Nanobody variants against a Tetragenococcus GCN5 family N-acetyltransferase

The target is a GCN5 family N-acetyltransferase from Tetragenococcus.

Target sequence, possibly a single domain: MQTKIKKFSELTLHQYHYLMANRVAVFVVEQACPYQEIDAIDMQAYHFWLEDEQANLLAYARVYSEEHLVHFGRVLVKKKERGKGLGKELVRQIIEWIQVYFPGGKNAY

Starting nanobody, numbered sequentially along the chain: EVQLVESGGGLVQPGGSLRLSCAASGFTIIGNVLAWYRQAPGKGRELVAGILRDGVLLYADSVKGRFTISRDNAKNTLYLQMNSLRPEDTAVYYCAAMREKRGSYRWELHWGQGTLVTVSS

Here is the predicted structure of the unmutated complex.
């Protein structure tokens, strides 16, 4: 299991398409939430995801700064992978990453 | 008493290499978030590299492929291998440990004193 962390500008077109397809599949199709899923925040965000040995997506979230606070959202775990603690593991890694990138600061989660 | 002591800084020519060490005492580096930062004259302190508790490695874009962060748990020491050094790498380098206080969701930040790296002809 591998963690990937990339700014928007570091994503390949294939990675961007793959991440967005999975977000739409979960948040729009599965959860039936007809909101603007893809928005401008994606362009300023760090994209975090877990992959298996075959580079299949297991879990994803995005992290961004707004109004001097650090936020994360769009947290998903692939349906087949739910109940294994992967979402909690990803969030733990994000909180630790925030400590590294914003040391000693006040941060939202 | 928690202490971090950096060493290995010095003067080096462009293209050269240095290895920085950060010896920890008063706590074990195992189970902690560890990082190197640097501060050039007149600038803010910036991230160079980090290690998360599960071993995930982080690098600033400016050092990717040139710098390697590592640790030796037996020696309780954090390292930064710096290769292909450039004049813009000139800075005081600081190690840091971020320790989560026993389930309190509070993080304690500890800094070393810094070691100077000068990259110059």
């Amino acid at each position: 299991m591998q963690t990937k962390i990339k700014k928007f500008s570091e994503l390949t077109l294939h990675q961007y398409h793959y991440l967005m397809a999975n977000r739409v599949a979960v948040f729009v199709v599965e959860q039936a939430c007809p909101y603007q899923e893809i928005d401008a925040i994606d362009m300023q965000a760090y994209h975090f995801w877990l992959e298996d040995e075959q580079a299949n997506l297991l879990a994803y979230a995005r992290v961004y700064s707004e109004e001097h606070l650090v936020h994360f959202g769009r947290v998903l775990v692939k349906k087949k992978e739910r109940g294994k603690g992967l979402g909690k593991e990803l969030v733990r890694q994000i909180i630790e990453w925030i400590q590294v990138y914003f040391p000693g600061g006040k941060n939202a989660y | 008493e928690v202490q971090l002591v950096e060493s290995g800084g010095g003067l080096v020519q462009p293209g050269g290499s240095l290895r920085l060490s950060c010896a920890a005492s008063g706590f074990t580096i195992i189970g902690n978030v560890l990082a190197w930062y640097r501060q050039a004259p007149g600038k803010g302190r910036e991230l160079v590299a980090g290690i998360l508790r599960d071993g995930v490695l982080l690098y600033a874009d400016s050092v990717k492929g040139r710098f390697t962060i590592s640790r030796d748990n037996a020696k309780n020491t954090l390292y930064l291998q710096m290769n292909s050094l450039r004049p813009e790498d000139t800075a005081v380098y600081y190690c840091a440990a971020m320790r989560e206080k026993r389930g309190s969701y509070r993080w304690e930040l500890h800094w070393g004193q810094g070691t100077l790296v000068t990259v110059s002809s």

All structures and outcomes here are computed predictions, not laboratory measurements.

1. How does R53S/V56L, in the binder's CDR2, compare with the starting design? Result: Predicted binding is improved, and this variant becomes the parent. Binder R53 forms a salt bridge with target E96 but lies near the positive target R92. Serine keeps the backbone hydrogen bond to E96 and hydrogen-bonds to both residues, probably relieving repulsion. Binder L56 rests against target T3, which valine only grazes, while binder L58 loses target Y101. Neither replacement can take the credit alone.

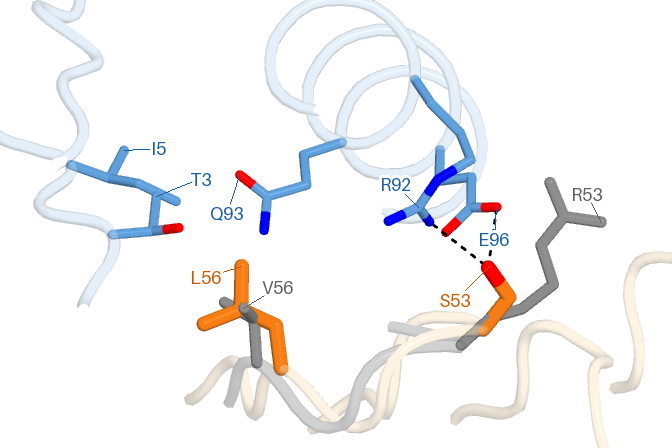
R53S/V56L near target T3, R92 and E96, with old side chains gray, new ones orange and target residues blue. Here and below, any dashes link polar atoms that lie close in one sampled model; the description keeps to bonds found in a majority of the models.

2. What does V33K in CDR1 do? Result: The variant ranks far lower, and the parent is kept. Binder V33 sits against E96 on a target helix, whereas the lysine variant cannot be placed reliably on the target. Although lysine could in principle pair with glutamate, this position may lack room for a long, charged side chain.

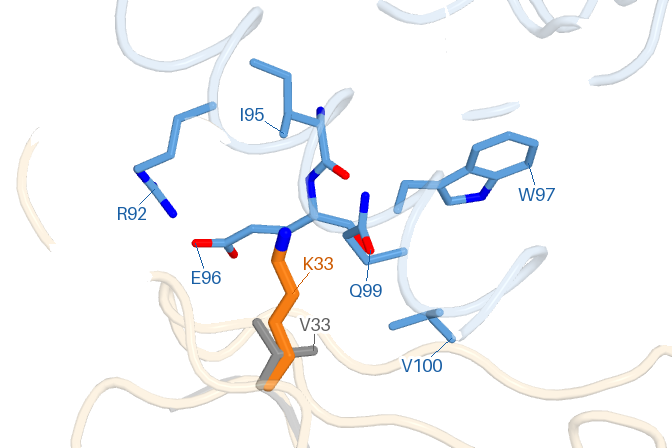
V33K laid onto the parent's pose, near target E96, Q99 and V100.

3. How does the CDR2 pair L52A/D54Y fare? Result: The modelled interaction gets weaker, so neither replacement is kept. Binder L52 contacts target Q93 and E96, while alanine scarcely reaches E96. Binder Y54 gives up aspartate's salt bridge with target R92, lying instead against T3, Q93 and E96 and hydrogen-bonding to the Q93 backbone. Elsewhere, binder L56 shifts from target T3 to I5, binder Y105 meets target R92, and binder L109 leaves target P103. The new contacts apparently do not repay the losses.

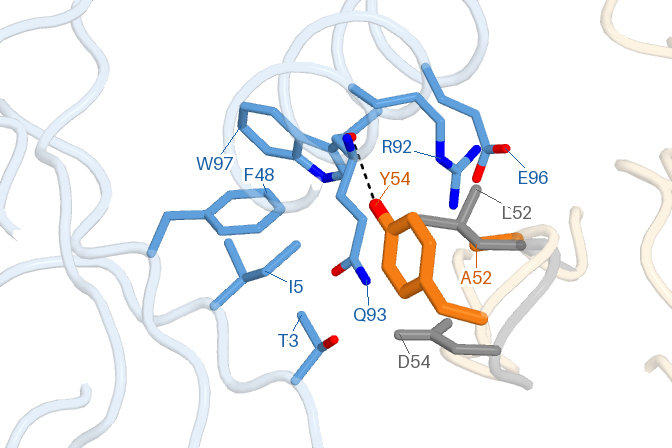
L52A/D54Y near target T3, R92, Q93 and E96, with the parent laid onto the new pose.

4. What follows from M98L in CDR3? Result: Predicted binding is reduced, and methionine stays. Binder M98 touches target Q99 and V100, but leucine reaches only Q99, and binder L58 also loses V100. Both side chains are hydrophobic, so the difference is probably shape, with flexible, unbranched methionine fitting this helix surface better.

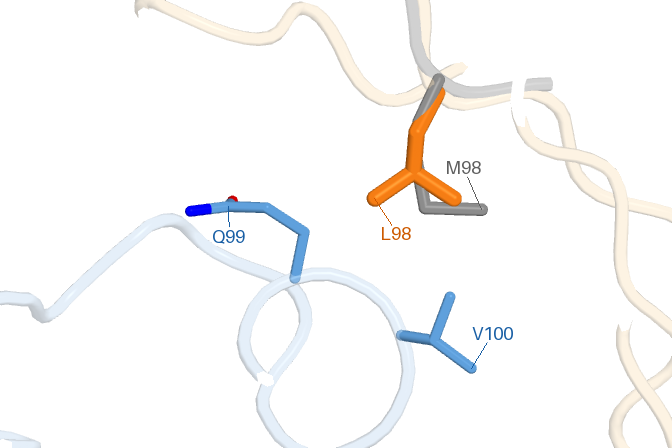
M98L beside target Q99 and V100.

5. Where does S53G in CDR2 rank? Result: It ranks far lower than the parent and is dropped. Binder S53 hydrogen-bonds to target R92 and E96, and with glycine no dependable complex emerges. Losing the hydroxyl is a likely cause, and glycine may also loosen the loop whose backbone bonds to E96.

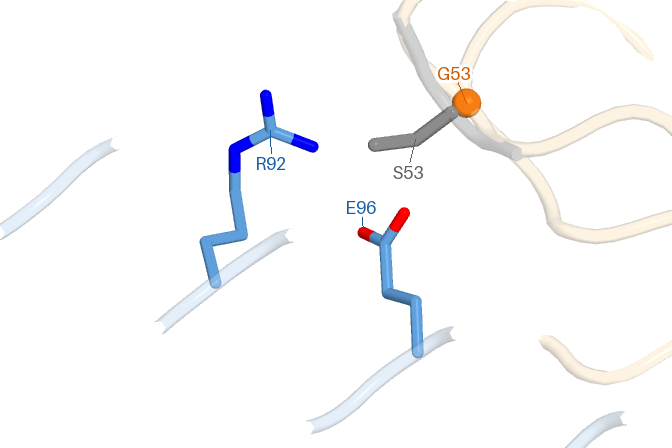
S53G superimposed on the parent's pose, with target R92 and E96.

6. What is the effect of D54E/L109F, spanning CDR2 and CDR3? Result: The modelled interface deteriorates sharply, leaving the parent in place. Binder D54 pairs with target R92 close to the acidic E89 and E96, and binder L109 rests on target P103. Both replacements keep the chemical class but add size, which might crowd either site. The variant's position is too uncertain to tell.

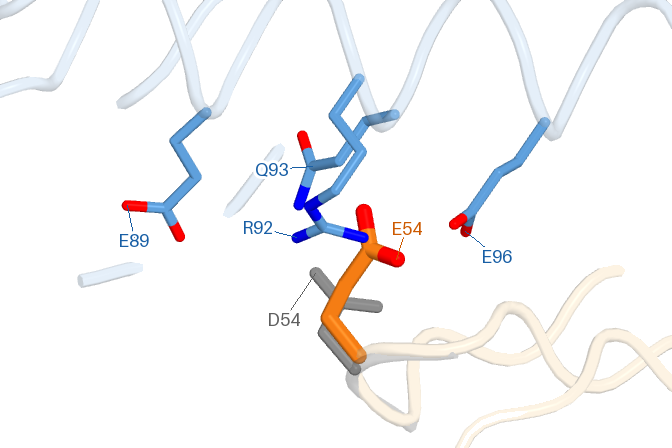
D54E laid onto the parent's pose, among target E89, R92, Q93 and E96.

7. How does V33Y/W107N, in CDR1 and CDR3, perform? Result: It underperforms heavily in silico and is set aside. In the parent, binder V33 and W107 both lie against target E96, and W107 also covers target Q99. The variant has no reliable placement. Added bulk at 33, loss of the broad ring at 107, or both could be responsible.

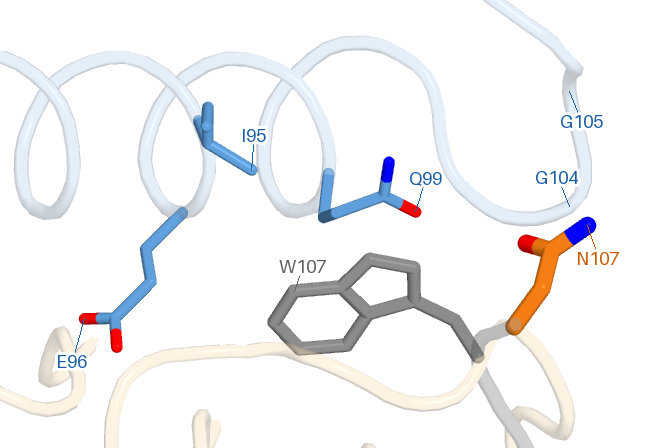
W107N overlaid on the parent's pose, near target I95, E96 and Q99.

8. What happens with Y105N in CDR3? Result: Predicted binding is greatly reduced, and tyrosine is retained. Binder Y105 only brushes target I95, yet the asparagine variant settles into no trustworthy arrangement with the target. So slight a contact does not explain so large an effect.

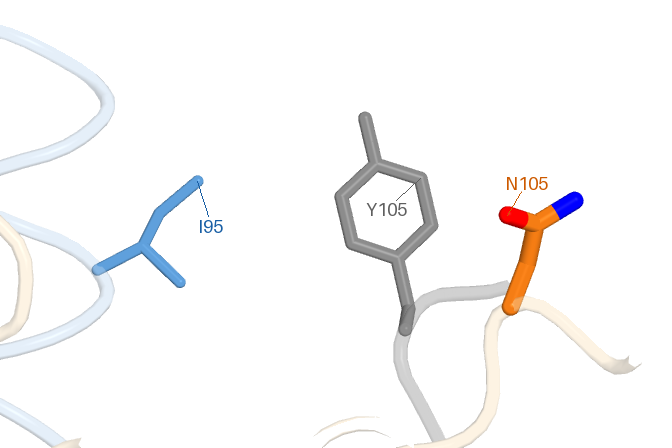
Y105N laid onto the parent's pose, with target I95.

9. How does V33K/W107Y, in CDR1 and CDR3, compare with the parent? Result: It ranks far lower and is not carried forward. Binder V33 contacts target E96 and binder W107 contacts target E96 and Q99, but their replacements cannot be located with confidence. Tyrosine keeps an aromatic ring, though V33K alone already causes a large drop, so little can be learned here about whether that ring suffices.

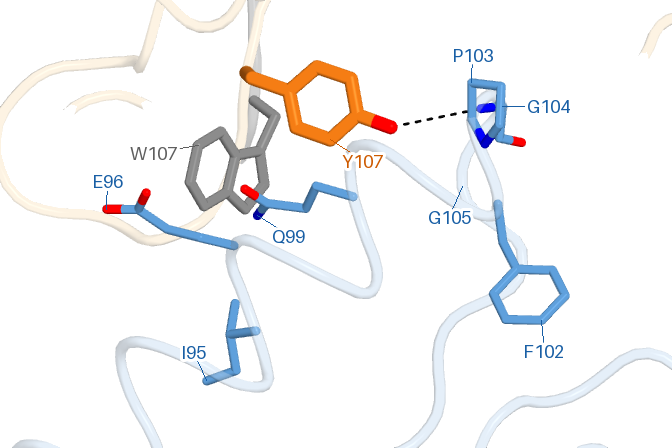
W107Y with target I95, E96, Q99 and P103.

10. What does D54A/L56V in CDR2 do? Result: The modelled interface improves, making this the new parent. Alanine gives up binder D54's salt bridge with target R92 and hydrogen bond to Q93, and only skims the surface. It also removes a negative charge near target E89 and E96, which may matter more. Binder V56 keeps the contact with target T3, and framework K64 of the binder gains a salt bridge with target E10. This comparison does not separate the two replacements.

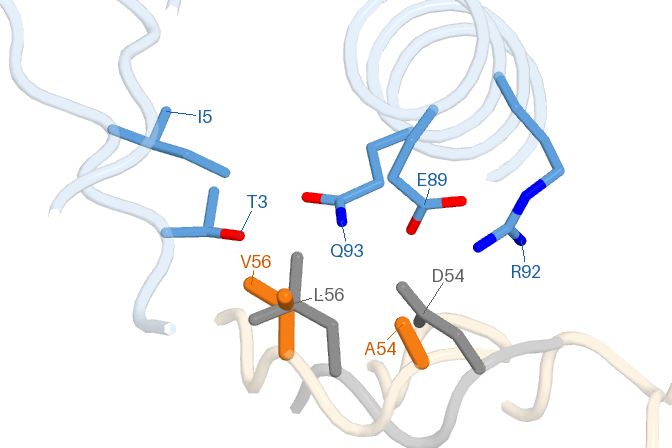
D54A/L56V near target T3, E89, R92 and Q93.

11. What comes of L58I/Y105H, in CDR2 and CDR3? Result: Predicted binding is essentially unchanged, and the parent stays. Like leucine, binder I58 lies against target W97 and V100, and it adds Y101, suggesting that either aliphatic side chain suits this hydrophobic patch. At binder position 105, neither tyrosine nor histidine holds a lasting target contact.

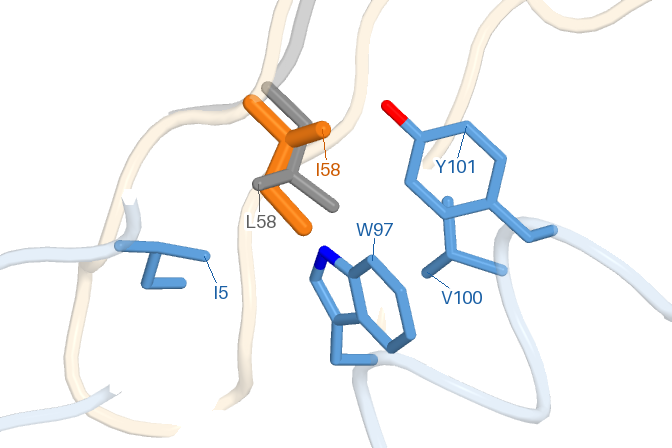
L58I beside target W97, V100 and Y101.

12. Where does the CDR2 pair L58W/Y59L rank? Result: Far lower than the parent, which is retained. Binder L58 fits against target W97 and V100, while binder Y59 just reaches target Y101. The variant yields no credible pose. Tryptophan may be too large for the patch, although the loss of tyrosine at 59 could also contribute.

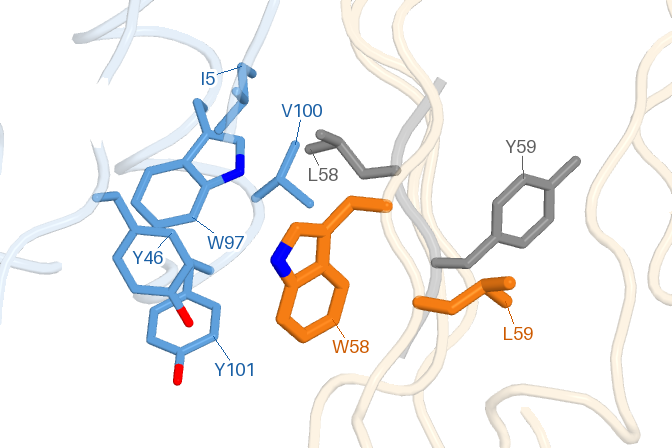
L58W/Y59L with target I5, W97, V100 and Y101.

13. What is the effect of W107S in CDR3? Result: The modelled interaction gets weaker, so tryptophan stays. Binder W107 spreads across target I95, E96 and Q99, whereas serine offers a hydrogen bond to Q99. That small polar contact seems a poor substitute for a broad ring covering the helix.

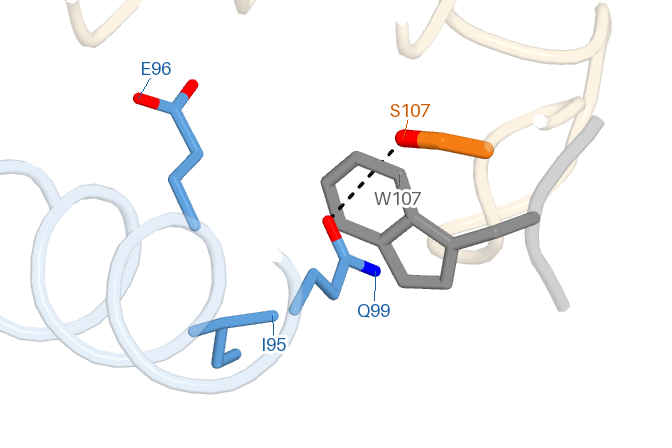
W107S beside target I95, E96 and Q99.

14. How does L52V/S53E in CDR2 fare? Result: It underperforms by a wide margin in silico and is dropped. In the parent, binder L52 leans on target E96, and binder S53 hydrogen-bonds to target R92 and E96. The variant's contacts cannot be assigned reliably. Glutamate could be repelled by E96, and the shorter valine may pack less well, but the effects are not separable.

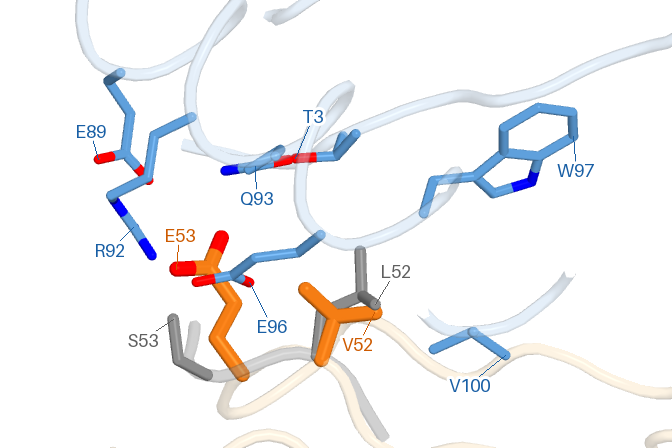
L52V/S53E superimposed on the parent's pose, near target R92, Q93, E96 and W97.

15. What happens with E100R in the binder's CDR3? Result: The variant outperforms the parent in silico and takes its place. Binder E100 has no consistent target contact, and arginine only grazes target I95, so direct contacts hardly explain the gain. The charge reversal might suit a helix bearing the acidic target E89 and E96, but no salt bridge appears.

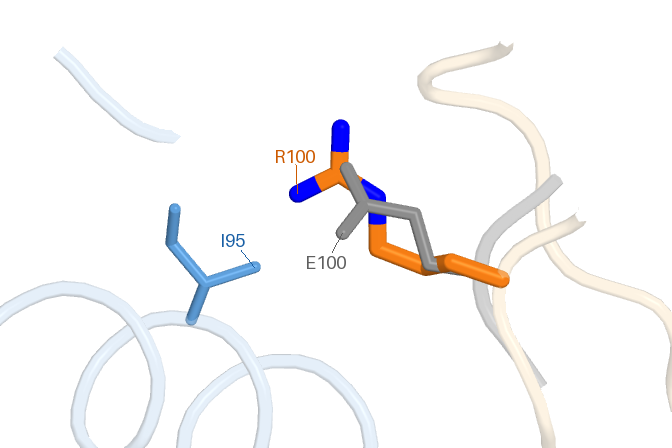
E100R with target I95.

16. What does A54D in CDR2 do by itself? Result: Predicted binding is reduced, and alanine is kept. Alanine touches the target only lightly, while aspartate restores the salt bridge with target R92 and the hydrogen bond to Q93. Binder M98 and L109 also gain contacts with target V100 and P103, respectively. Since position 54 alone changes, a reasonable inference is that placing an acid near target E89 and E96 costs more than these contacts return.

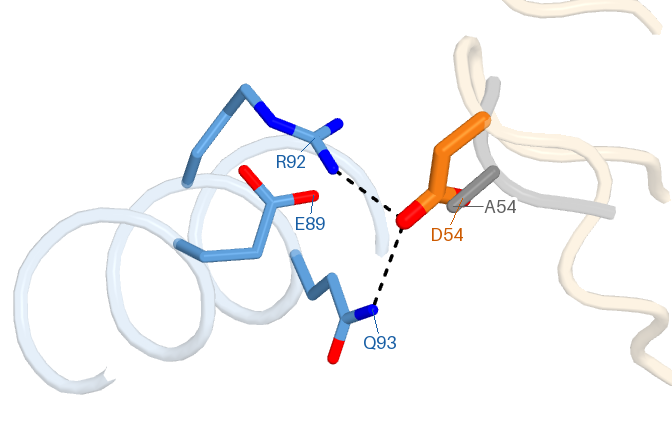
A54D near target E89, R92 and Q93.

17. How does V56A/Y105G, in CDR2 and CDR3, compare? Result: It ranks about level with the parent, which stays. Binder A56 still meets target T3, position 105 remains without a steady contact, and binder R100 now rests against target I95. Neither larger side chain seems necessary in this parent, so the drop with Y105N in an earlier one remains unexplained.

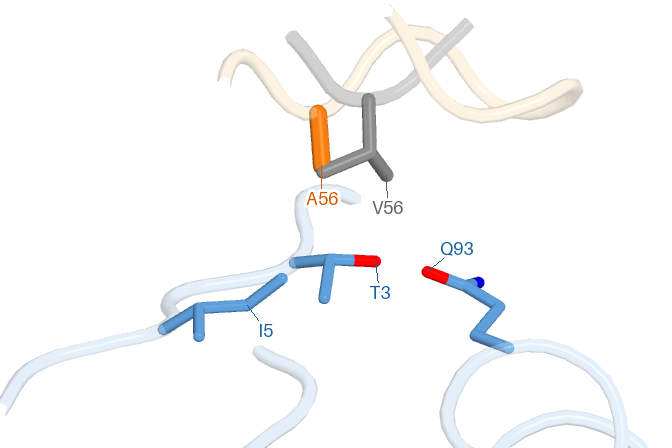
V56A beside target T3, I5 and Q93.

18. What follows from S53R/M98A, in CDR2 and CDR3? Result: The modelled interface deteriorates greatly, and the parent is retained. Binder R53 trades serine's side-chain hydrogen bonds for a salt bridge with target E96, bringing positive charge back beside target R92. Binder A98 loses methionine's contact with target Q99, although binder L109 gains target P103. Both replacements plausibly hurt, in keeping with variants 1 and 4, but their shares are unknown.

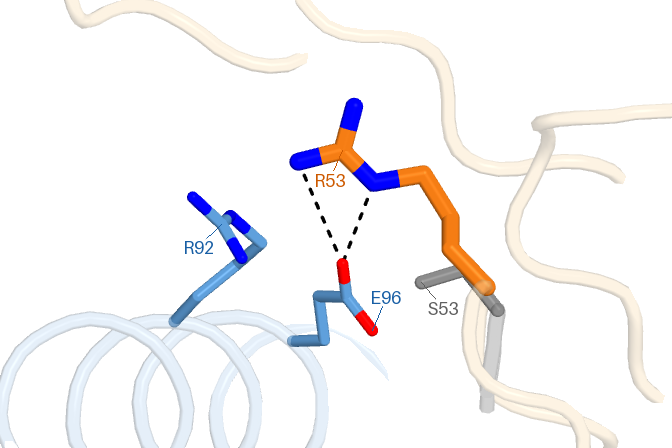
S53R with target R92 and E96.

19. What is the effect of N32Y in CDR1? Result: Predicted binding is about unchanged, and the replacement is not adopted. Neither asparagine nor tyrosine at binder position 32 engages the target steadily, which probably explains the tolerance. Binder L52 loses its contact with target Q93 at no evident cost.

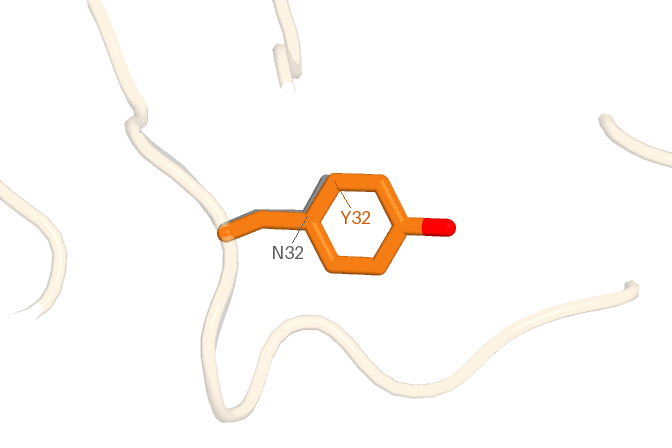
N32Y, with no target residue close enough to be drawn.

The best design overall is variant 15, which differs from the start by R53S/D54A/E100R. It ranks far higher than the starting nanobody, and its interface is predicted with moderate confidence.

Its sequence is: EVQLVESGGGLVQPGGSLRLSCAASGFTIIGNVLAWYRQAPGKGRELVAGILSAGVLLYADSVKGRFTISRDNAKNTLYLQMNSLRPEDTAVYYCAAMRRKRGSYRWELHWGQGTLVTVSS

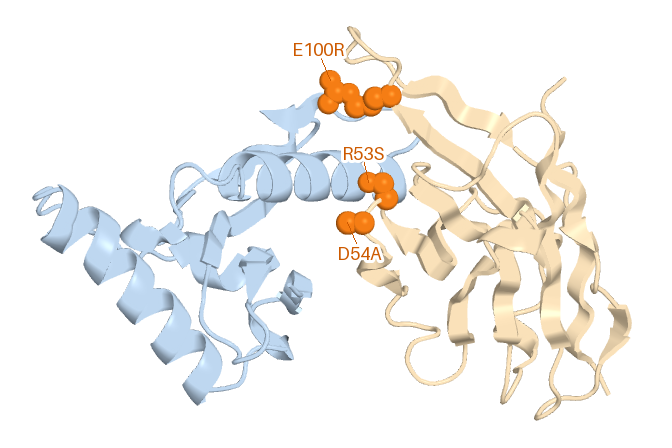
The whole final complex, with the target pale blue, the binder pale orange and the R53S/D54A/E100R side chains as orange spheres.

The predictions favor a binder that covers the target's helical surface from E89 to Y101 while respecting its mixed charges. At binder position 53 they favor serine, a small, neutral side chain able to hydrogen-bond to both target R92 and E96. At 54 they prefer alanine to aspartate despite the lost salt bridge, and at binder position 100 arginine to glutamate, for less clear reasons.

Around this polar center, the modelled interface relies on hydrophobic side chains. It favors compact binder V33 against target E96, binder L52 against target Q93, E96 and W97, and leucine or isoleucine at 58 against target W97 and V100. Flexible binder M98 meets target Q99, and the broad ring of binder W107 spans target I95, E96 and Q99. The binder's framework, which no variant tests, also takes part: Y37, L47 and W111 together contact target V100, Y101 and P103, while binder D61 and K64 form salt bridges with target K7 and E10.

The predictions argue against lysine at binder position 33, glycine at 53, aspartate at 54, leucine at 98, serine at 107 and, without an evident reason, asparagine at 105. Charge at 53, shorter side chains at 52 and bulky rings at 33 or 58 also look unfavorable, though that evidence comes only from paired replacements.